# Nanobody variants against a Zixibacteria tail protein

The target is a tail protein, or possibly one domain of it, from a candidate division Zixibacteria bacterium.

Target sequence: MASNTILIGGSPEKQEYTCSEAITPGMLCEPGATANTMKKHATAGGAAAAIVAFEDELQGNEITDAYSANNKGIFLHCKPGDRLYMLLANGENAAWGAKLESNGDGYLRVVDADTSAGTVIPGSIRFWNCGAAVDLSDSSGADPSTYRIYVEVM

Starting nanobody (VHH, 125 residues): QVQLVESGGGSVQAGGSLRLSCAASGYTLSIRTYGWFRQAPGKEREGVAALLVKSGKTYYADSVKGRFTVSLDNAKNTVYLQMNSLKPEDTALYYCAADERNLHPPLDPDEYDYWGQGTQVTVSA

Structure prediction before any mutation:
Amino acid sequence: MASNTILIGGSPEKQEYTCSEAITPGMLCEPGATANTMKKHATAGGAAAAIVAFEDELQGNEITDAYSANNKGIFLHCKPGDRLYMLLANGENAAWGAKLESNGDGYLRVVDADTSAGTVIPGSIRFWNCGAAVDLSDSSGADPSTYRIYVEVM
Amino acid sequence: QVQLVESGGGSVQAGGSLRLSCAASGYTLSIRTYGWFRQAPGKEREGVAALLVKSGKTYYADSVKGRFTVSLDNAKNTVYLQMNSLKPEDTALYYCAADERNLHPPLDPDEYDYWGQGTQVTVSA
Repeated sequence: MASNTILIGGSPEKQEYTCSEAITPGMLCEPGATANTMKKHATAGGAAAAIVAFEDELQGNEITDAYSANNKGIFLHCKPGDRLYMLLANGENAAWGAKLESNGDGYLRVVDADTSAGTVIPGSIRFWNCGAAVDLSDSSGADPSTYRIYVEVM
Repeated sequence: QVQLVESGGGSVQAGGSLRLSCAASGYTLSIRTYGWFRQAPGKEREGVAALLVKSGKTYYADSVKGRFTVSLDNAKNTVYLQMNSLKPEDTALYYCAADERNLHPPLDPDEYDYWGQGTQVTVSA
């Protein structure tokens, strides 16, 4: 059974920001256009700080309960070695130790060294799969609505 | 900075087959999803088939499942749509689309950044 909380290990700083769009706990995030706002990290393969949406358990919310646009959300400012329960993009096959980058929608995807156009963008590889392998590349059945993966911040 | 060019459209009688091609050029190493879409006159553009580049995973609209097959030739940067057992209701302008993200769901035309000009498919009764 999966974790019921985003923070698995470590002591990241928790901060409250206004969500500029709907954000699900476990998504990779970045500053929005307006001061004190957050949005989903929007650039596939782009540089990212380890900022991760966290559940508001004090309001009775779970990791599956998205924050609505214009509402306050809780975010983790993570450090190397912190461990989190984040989201993996559809179609990915993440082995133990696989390095992960932004999919451009708050989800993570596996860094593919074989098809890189050249130099990896500095700061783009922020996480690695520190849990069991997760294979979302199987074409059998309907896709699950949400995929979670245990990661460690690099 | 990706260009998509469709070809292979034409006229065919019901029950026939056609194969559409979509040649991708430019910054193609960044593409993670290809999709085929179609639009009949007076109707909205709808998803037909899609392929995730890395996994090879494919998706199909219910109306074409079992009749159409999407495939990718990595060496040529070319996506194909094999259309078998064609019906008059398959008549439409067919578009190739591409995106830099792994899309979920991959049959939503509003999610795609890059589009071809389209190729006409006409299926006569």

All structures here are computer models, and the effects on binding are predicted from them rather than measured. Residues are numbered sequentially along each chain, not by an antibody scheme.

The starting design uses all three CDRs and sits mostly on target loops. In CDR1, Arg32 forms a salt bridge with target Glu101. In CDR2, Leu52 and Tyr59 meet target Asn90, and Lys57 pairs with target Asp143. CDR3 reaches target Asn90, Glu92, Asn103, Gly104 and Arg109. Each mutant is compared with the reference, the best design so far.

## 1. L29N, L52I

When we put L29N and L52I into the binder, predicted affinity falls. In the reference, binder Leu29 rests on target Ala117 and binder Leu52 on target Asn90. Added polarity at 29 or shifted branching at 52 may spoil that packing, but the mutant cannot be placed reliably. The reference stands.

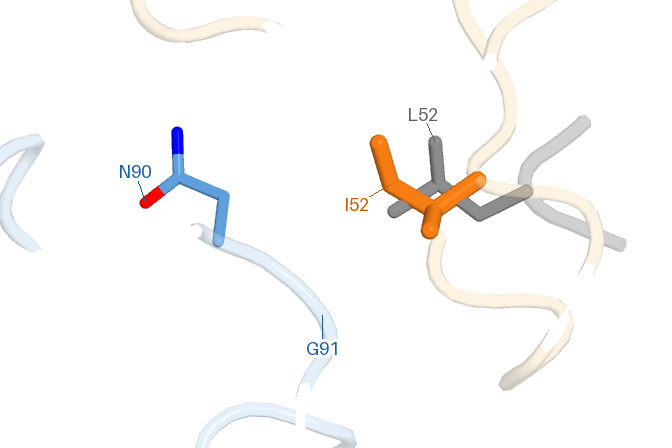
L52I beside target Asn90 and Gly91, with the old side chain gray, the new one orange and target residues blue. These views use one predicted model apiece and draw its polar contacts as dashes; the description keeps to bonds found in a majority of the models.

## 2. R101L, H104T

If we introduce R101L and H104T, we expect much looser binding. Binder Arg101 lies against target Asn103 and Gly104, and binder His104 against target Asn90. The shorter replacements may not reach these polar loops, though their contacts are uncertain. Neither is kept.

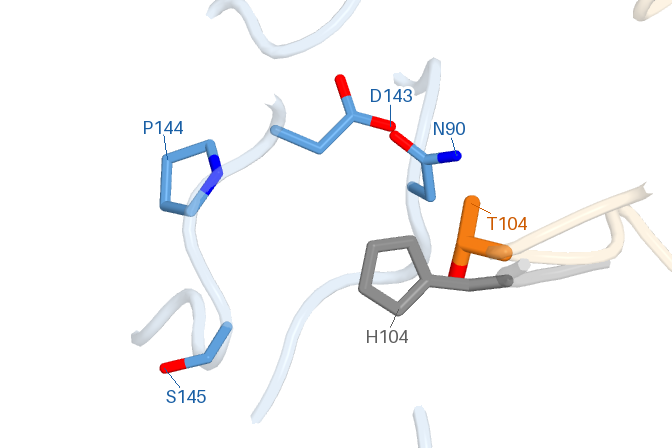
H104T, overlaid on the reference pose, near target Asn90, Asp143 and Ser145.

## 3. Y27F, L52V

Here is the call for Y27F and L52V: predicted binding is sharply down. Binder Tyr27, which loses its hydroxyl, has no stable target contact, while valine shortens the side chain facing target Asn90. Lost packing is plausible, but no dependable pose confirms it. We drop both.

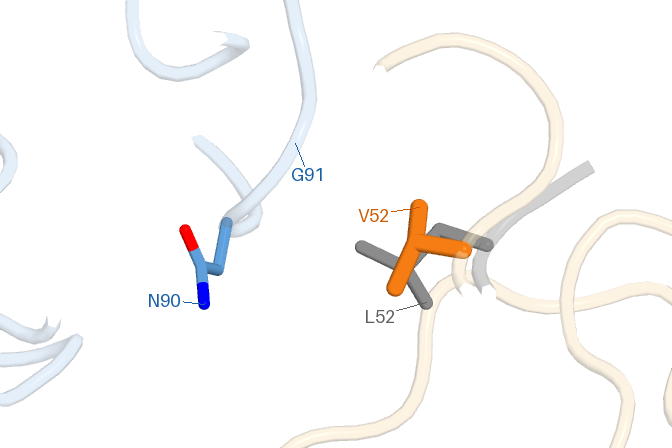
L52V beside target Asn90 and Gly91.

## 4. N102S, L103M

The predicted effect of N102S and L103M on affinity is detrimental. Binder Asn102 hydrogen-bonds to target Glu92 and the backbone of target Asn90, a residue that binder Leu103 only grazes. Serine may be too short to bridge both partners, although the mutant's placement is unresolved. The reference is unchanged.

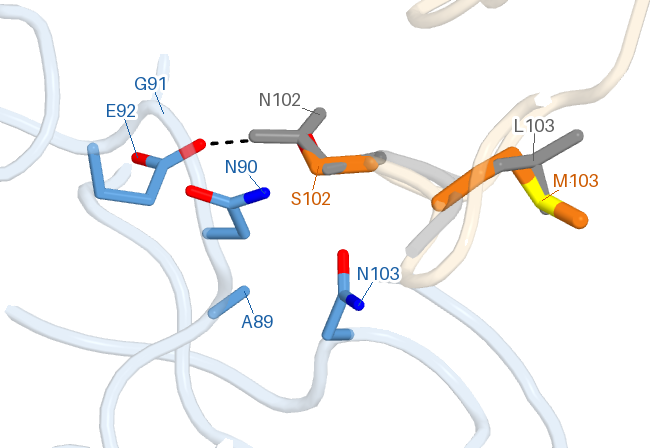
N102S and L103M among target Asn90, Glu92 and Asn103.

## 5. Y59V, H104I

Consider Y59V and H104I: relative to the reference, computed affinity is greatly lowered. Binder Tyr59 hydrogen-bonds to target Asn90 and Asp143, and binder His104 leans on that same asparagine. Both replacements are branched hydrocarbons that cannot form side-chain hydrogen bonds. With no trustworthy pose, the cause stays open, and we discard the pair.

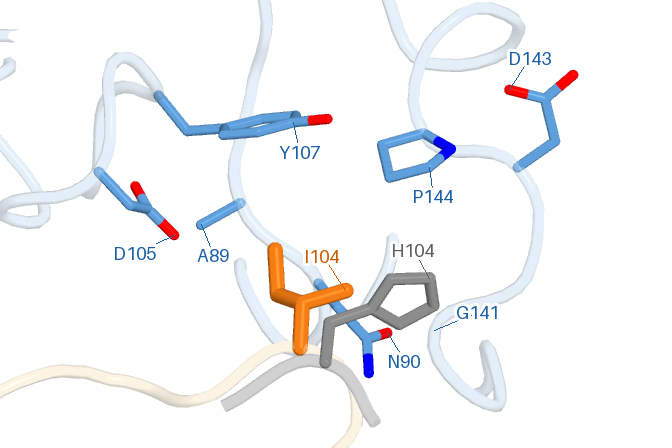
H104I near target Asn90, Asp143 and Pro144.

## 6. G56A, Y59L

Here G56A and Y59L raise predicted binding. Neither new residue holds a steady target contact. The tyrosine's hydrogen bonds disappear, as does the salt bridge from binder Lys57 to target Asp143, while the backbone of binder Leu103 gains a hydrogen bond to target Asn90.

These contacts do not readily explain the gain, though alanine might stiffen CDR2. The tyrosine appears dispensable, so its loss alone is unlikely to explain mutant 5. This mutant becomes the reference.

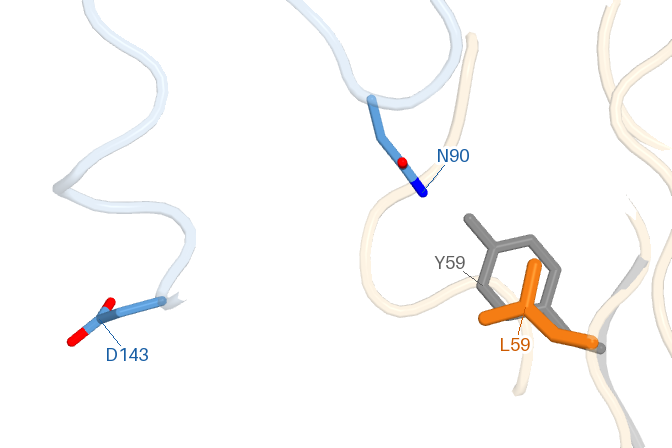
Y59L with target Asn90 and Asp143.

## 7. L29H, R32K

When we put in L29H and R32K, predicted affinity falls steeply. In this reference, binder Leu29 has no lasting contact, and binder Arg32 pairs with target Asp112 near the like-charged target Arg109. Lysine keeps the charge, so arginine's reach or broad hydrogen-bonding group may matter. No clear pose emerges, and the histidine could also be responsible. Neither carries forward.

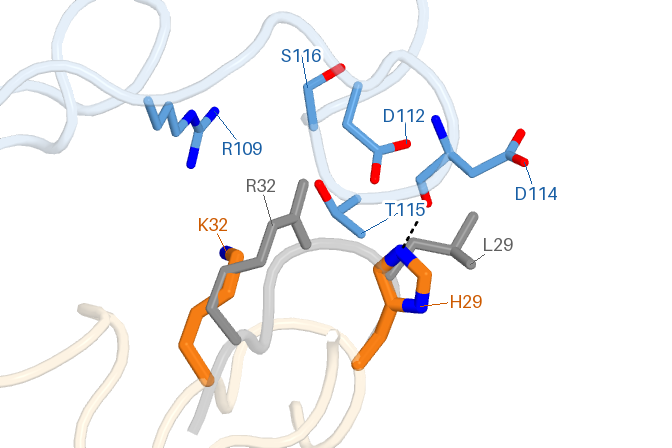
R32K and L29H near target Arg109, Asp112 and Thr115.

## 8. R32Q, L52H

If we introduce R32Q and L52H, modelled binding is far looser. Glutamine cannot keep the salt bridge to target Asp112, and histidine puts a polar ring where leucine meets target Asn90. Either could hurt, but the new geometry is uncertain. We keep the reference.

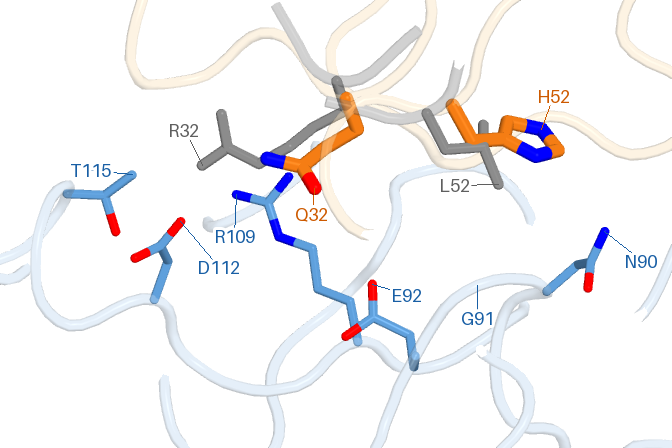
R32Q and L52H with target Asn90, Arg109 and Asp112.

## 9. R32Y, R101T

The call for R32Y and R101T is that predicted binding is far down. The binder gives up the arginines that meet target Asp112 and target Asn103 and Gly104. Losing positive charge may be costly at this largely acidic site, though no reliable pose shows how. Both are set aside.

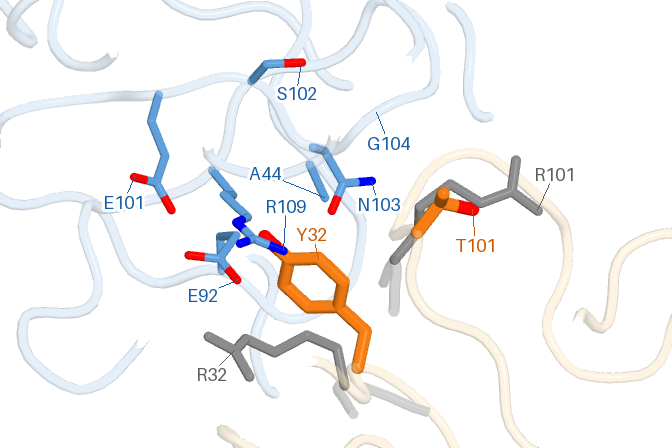
R32Y and R101T, overlaid on the reference pose, near target Glu101, Asn103 and Arg109.

## 10. S55D, L103S

The expected effect of S55D and L103S on affinity is strongly detrimental. Binder Ser55 sits against target Ser137, where aspartate may be repelled by nearby target acids. Binder Leu103 bonds to target Asn90 through its backbone, so serine might act indirectly through loop shape. The new contacts are undetermined, and the reference stays.

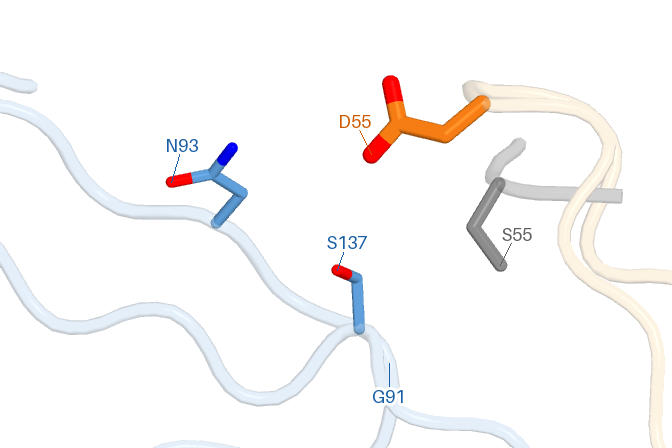
S55D near target Gly91, Asn93 and Ser137.

## 11. K54S, L59F

Consider K54S and L59F: predicted affinity is raised over the reference. Binder position 54 trades a salt bridge with target Asp112 for a hydrogen bond to target Glu92. Binder Phe59 settles against target Gly141, where leucine had no steady partner, while binder Leu103 loses its backbone bond. The new contacts may outweigh the losses, but we cannot credit either change alone. Both enter the reference.

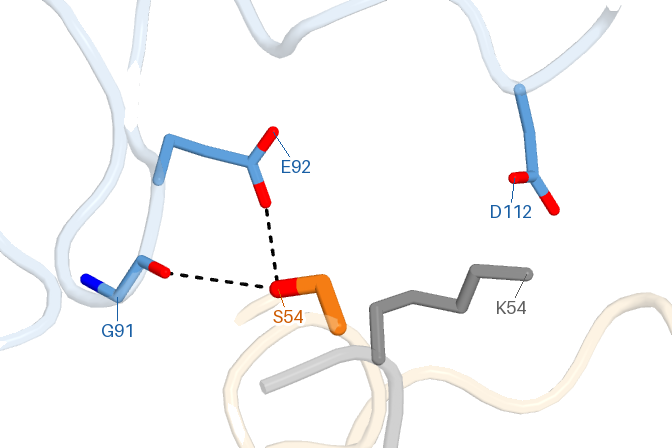
K54S with target Gly91, Glu92 and Asp112.

## 12. L29S, S54R, S55Y, F59Q

Here L29S, S54R, S55Y and F59Q raise computed binding. Binder Arg54 replaces serine's hydrogen bond to target Glu92 with a salt bridge. It also bonds to the backbone of target Val110 and lies against that residue and target Asp112. Binder Tyr55 gives up serine's bond to the target Gly91 backbone but covers target Asn93 as well as Ser137.

Binder Ser29 loses the packing on target Ala117 that leucine shows in the reference, and binder Gln59 leaves target Gly141 and only brushes target Asp143. Elsewhere, binder Thr58, Leu103 and His104 gain hydrogen bonds to target Ser139, Asn90 and Asp143, respectively. A long cation between two acids and a broad ring over the loops plausibly help, though neither is tested alone. All four changes carry forward.

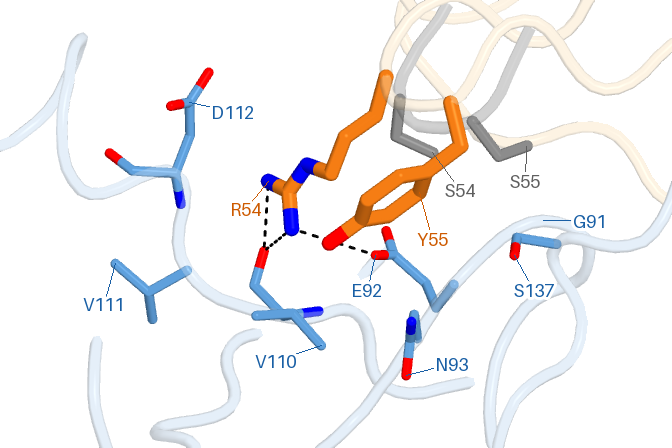
S54R and S55Y among target Glu92, Asn93, Val110, Asp112 and Ser137.

## 13. R32Y, A56K, R101I, H104I

When we put in R32Y, A56K, R101I and H104I, predicted affinity drops heavily. Binder Arg32 now bridges target Glu92 and Glu101, and binder His104 hydrogen-bonds to target Asp143. Their replacements cannot do the same. Binder Arg101 also loses its long side chain, while lysine adds bulk where binder Ala56 skims target Ser139. Without a credible pose we cannot apportion the loss, and none is kept.

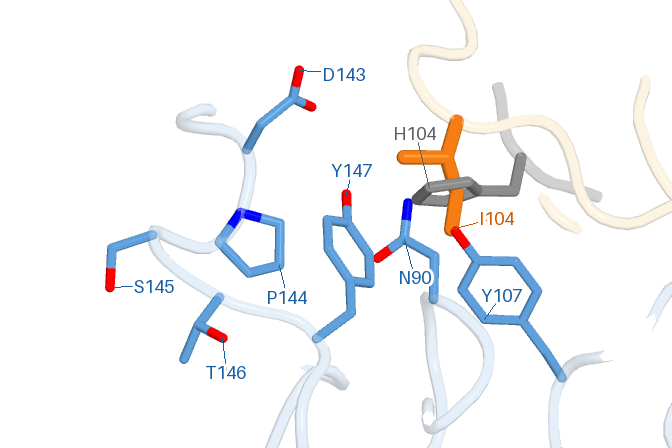
H104I near target Asn90, Asp143 and Ser145.

## 14. R32G, N102M

If we introduce R32G and N102M, we expect far weaker binding. Glycine removes the binder's salt bridges at 32, and methionine lacks the amide that links target Asn90 and Glu92. That glutamate would probably lose two partners, although the mutant has no well-defined placement. The reference holds.

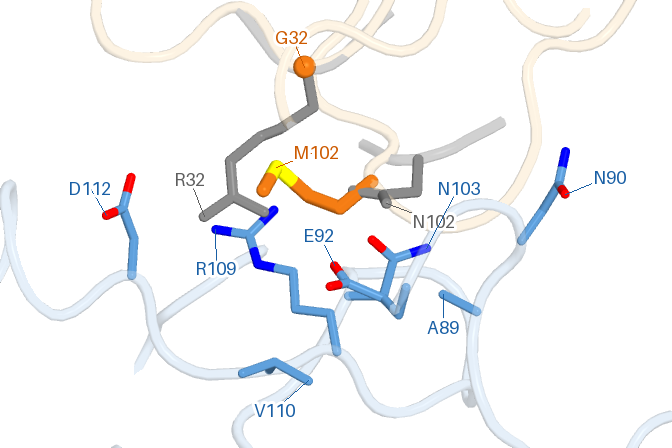
N102M and R32G, overlaid on the reference pose, near target Asn90, Glu92 and Arg109.

## 15. Y55F, P106V

For Y55F and P106V, the call is that modelled binding is steeply down. Phenylalanine retains the ring that meets target Asn93 and Ser137, and binder Pro106 has only glancing contact with target Asn90 and Asp143. The old contacts explain little and the new ones are uncertain, but proline may be shaping CDR3, or the hydroxyl may matter. We keep neither change.

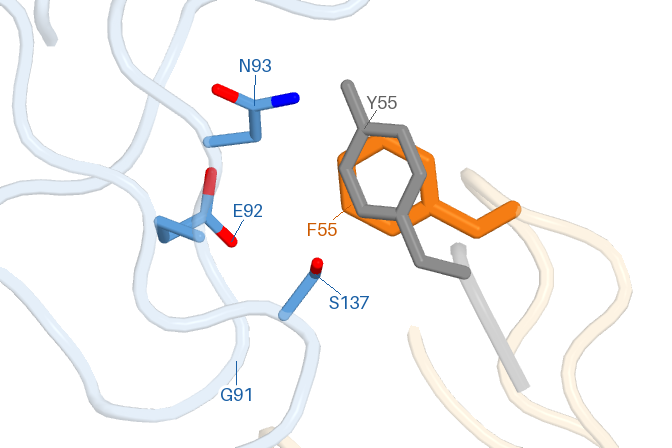
Y55F beside target Asn93 and Ser137.

## 16. K57L, N102Q

The predicted effect of K57L and N102Q on affinity is severely detrimental. Binder Lys57 hydrogen-bonds to target Asn90 and the backbone of target Leu136, which leucine's side chain cannot do. Glutamine keeps the amide of binder Asn102 but may overshoot its partners. No firm pose tests either idea, and both are dropped.

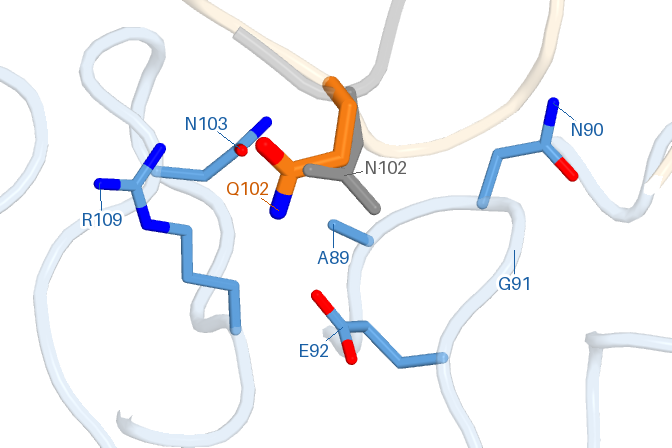
N102Q, overlaid on the reference pose, among target Ala89, Asn90, Glu92 and Asn103.

## The final design

Mutant 12 is the best overall and is predicted to bind far better than the starting design. Its net changes are L29S, K54R, S55Y, G56A and Y59Q, and its interface is modelled with confidence.

Final sequence: QVQLVESGGGSVQAGGSLRLSCAASGYTSSIRTYGWFRQAPGKEREGVAALLVRYAKTQYADSVKGRFTVSLDNAKNTVYLQMNSLKPEDTALYYCAADERNLHPPLDPDEYDYWGQGTQVTVSA

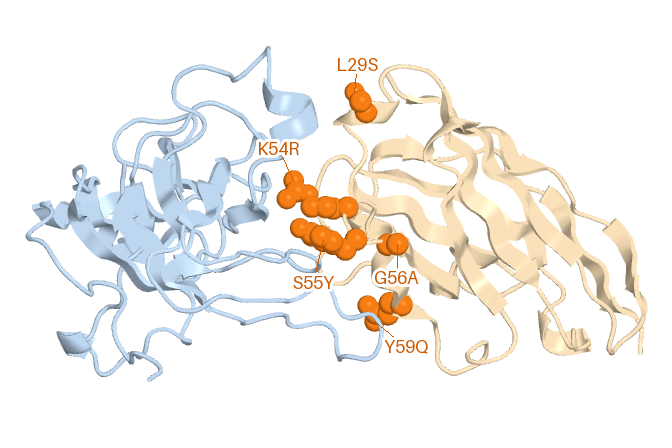
The whole final complex, with the target pale blue, the binder pale orange and side chains that differ from the start as orange spheres.

## What this target wants

The predictions favor a binder that offers positive charge to target Glu92 and Glu101 and surrounds target Asn90 with hydrogen bonds and close packing. Every mutant combines changes, so preferences at single positions are inferences.

In the binder's CDR1, the favored residue is Arg32, whose long cation reaches both glutamates. In CDR2, the predictions favor Leu52 for packing, Arg54 for charge and reach, Tyr55 for a broad surface and Lys57 for hydrogen bonds. In CDR3, they favor the long Arg101, the short amide of Asn102 and the polar ring of His104, with Glu100 and Leu103 bonding through their backbones. Binder positions 54 and 59 look the most adaptable, since quite different side chains appear there in improved mutants.

The predictions argue against replacing binder Arg32, Leu52 or Asn102, even with close relatives, and against aliphatic residues or threonine at 101 and 104. More tentatively, they disfavor an acid at 55 and the loss of Lys57 or Pro106.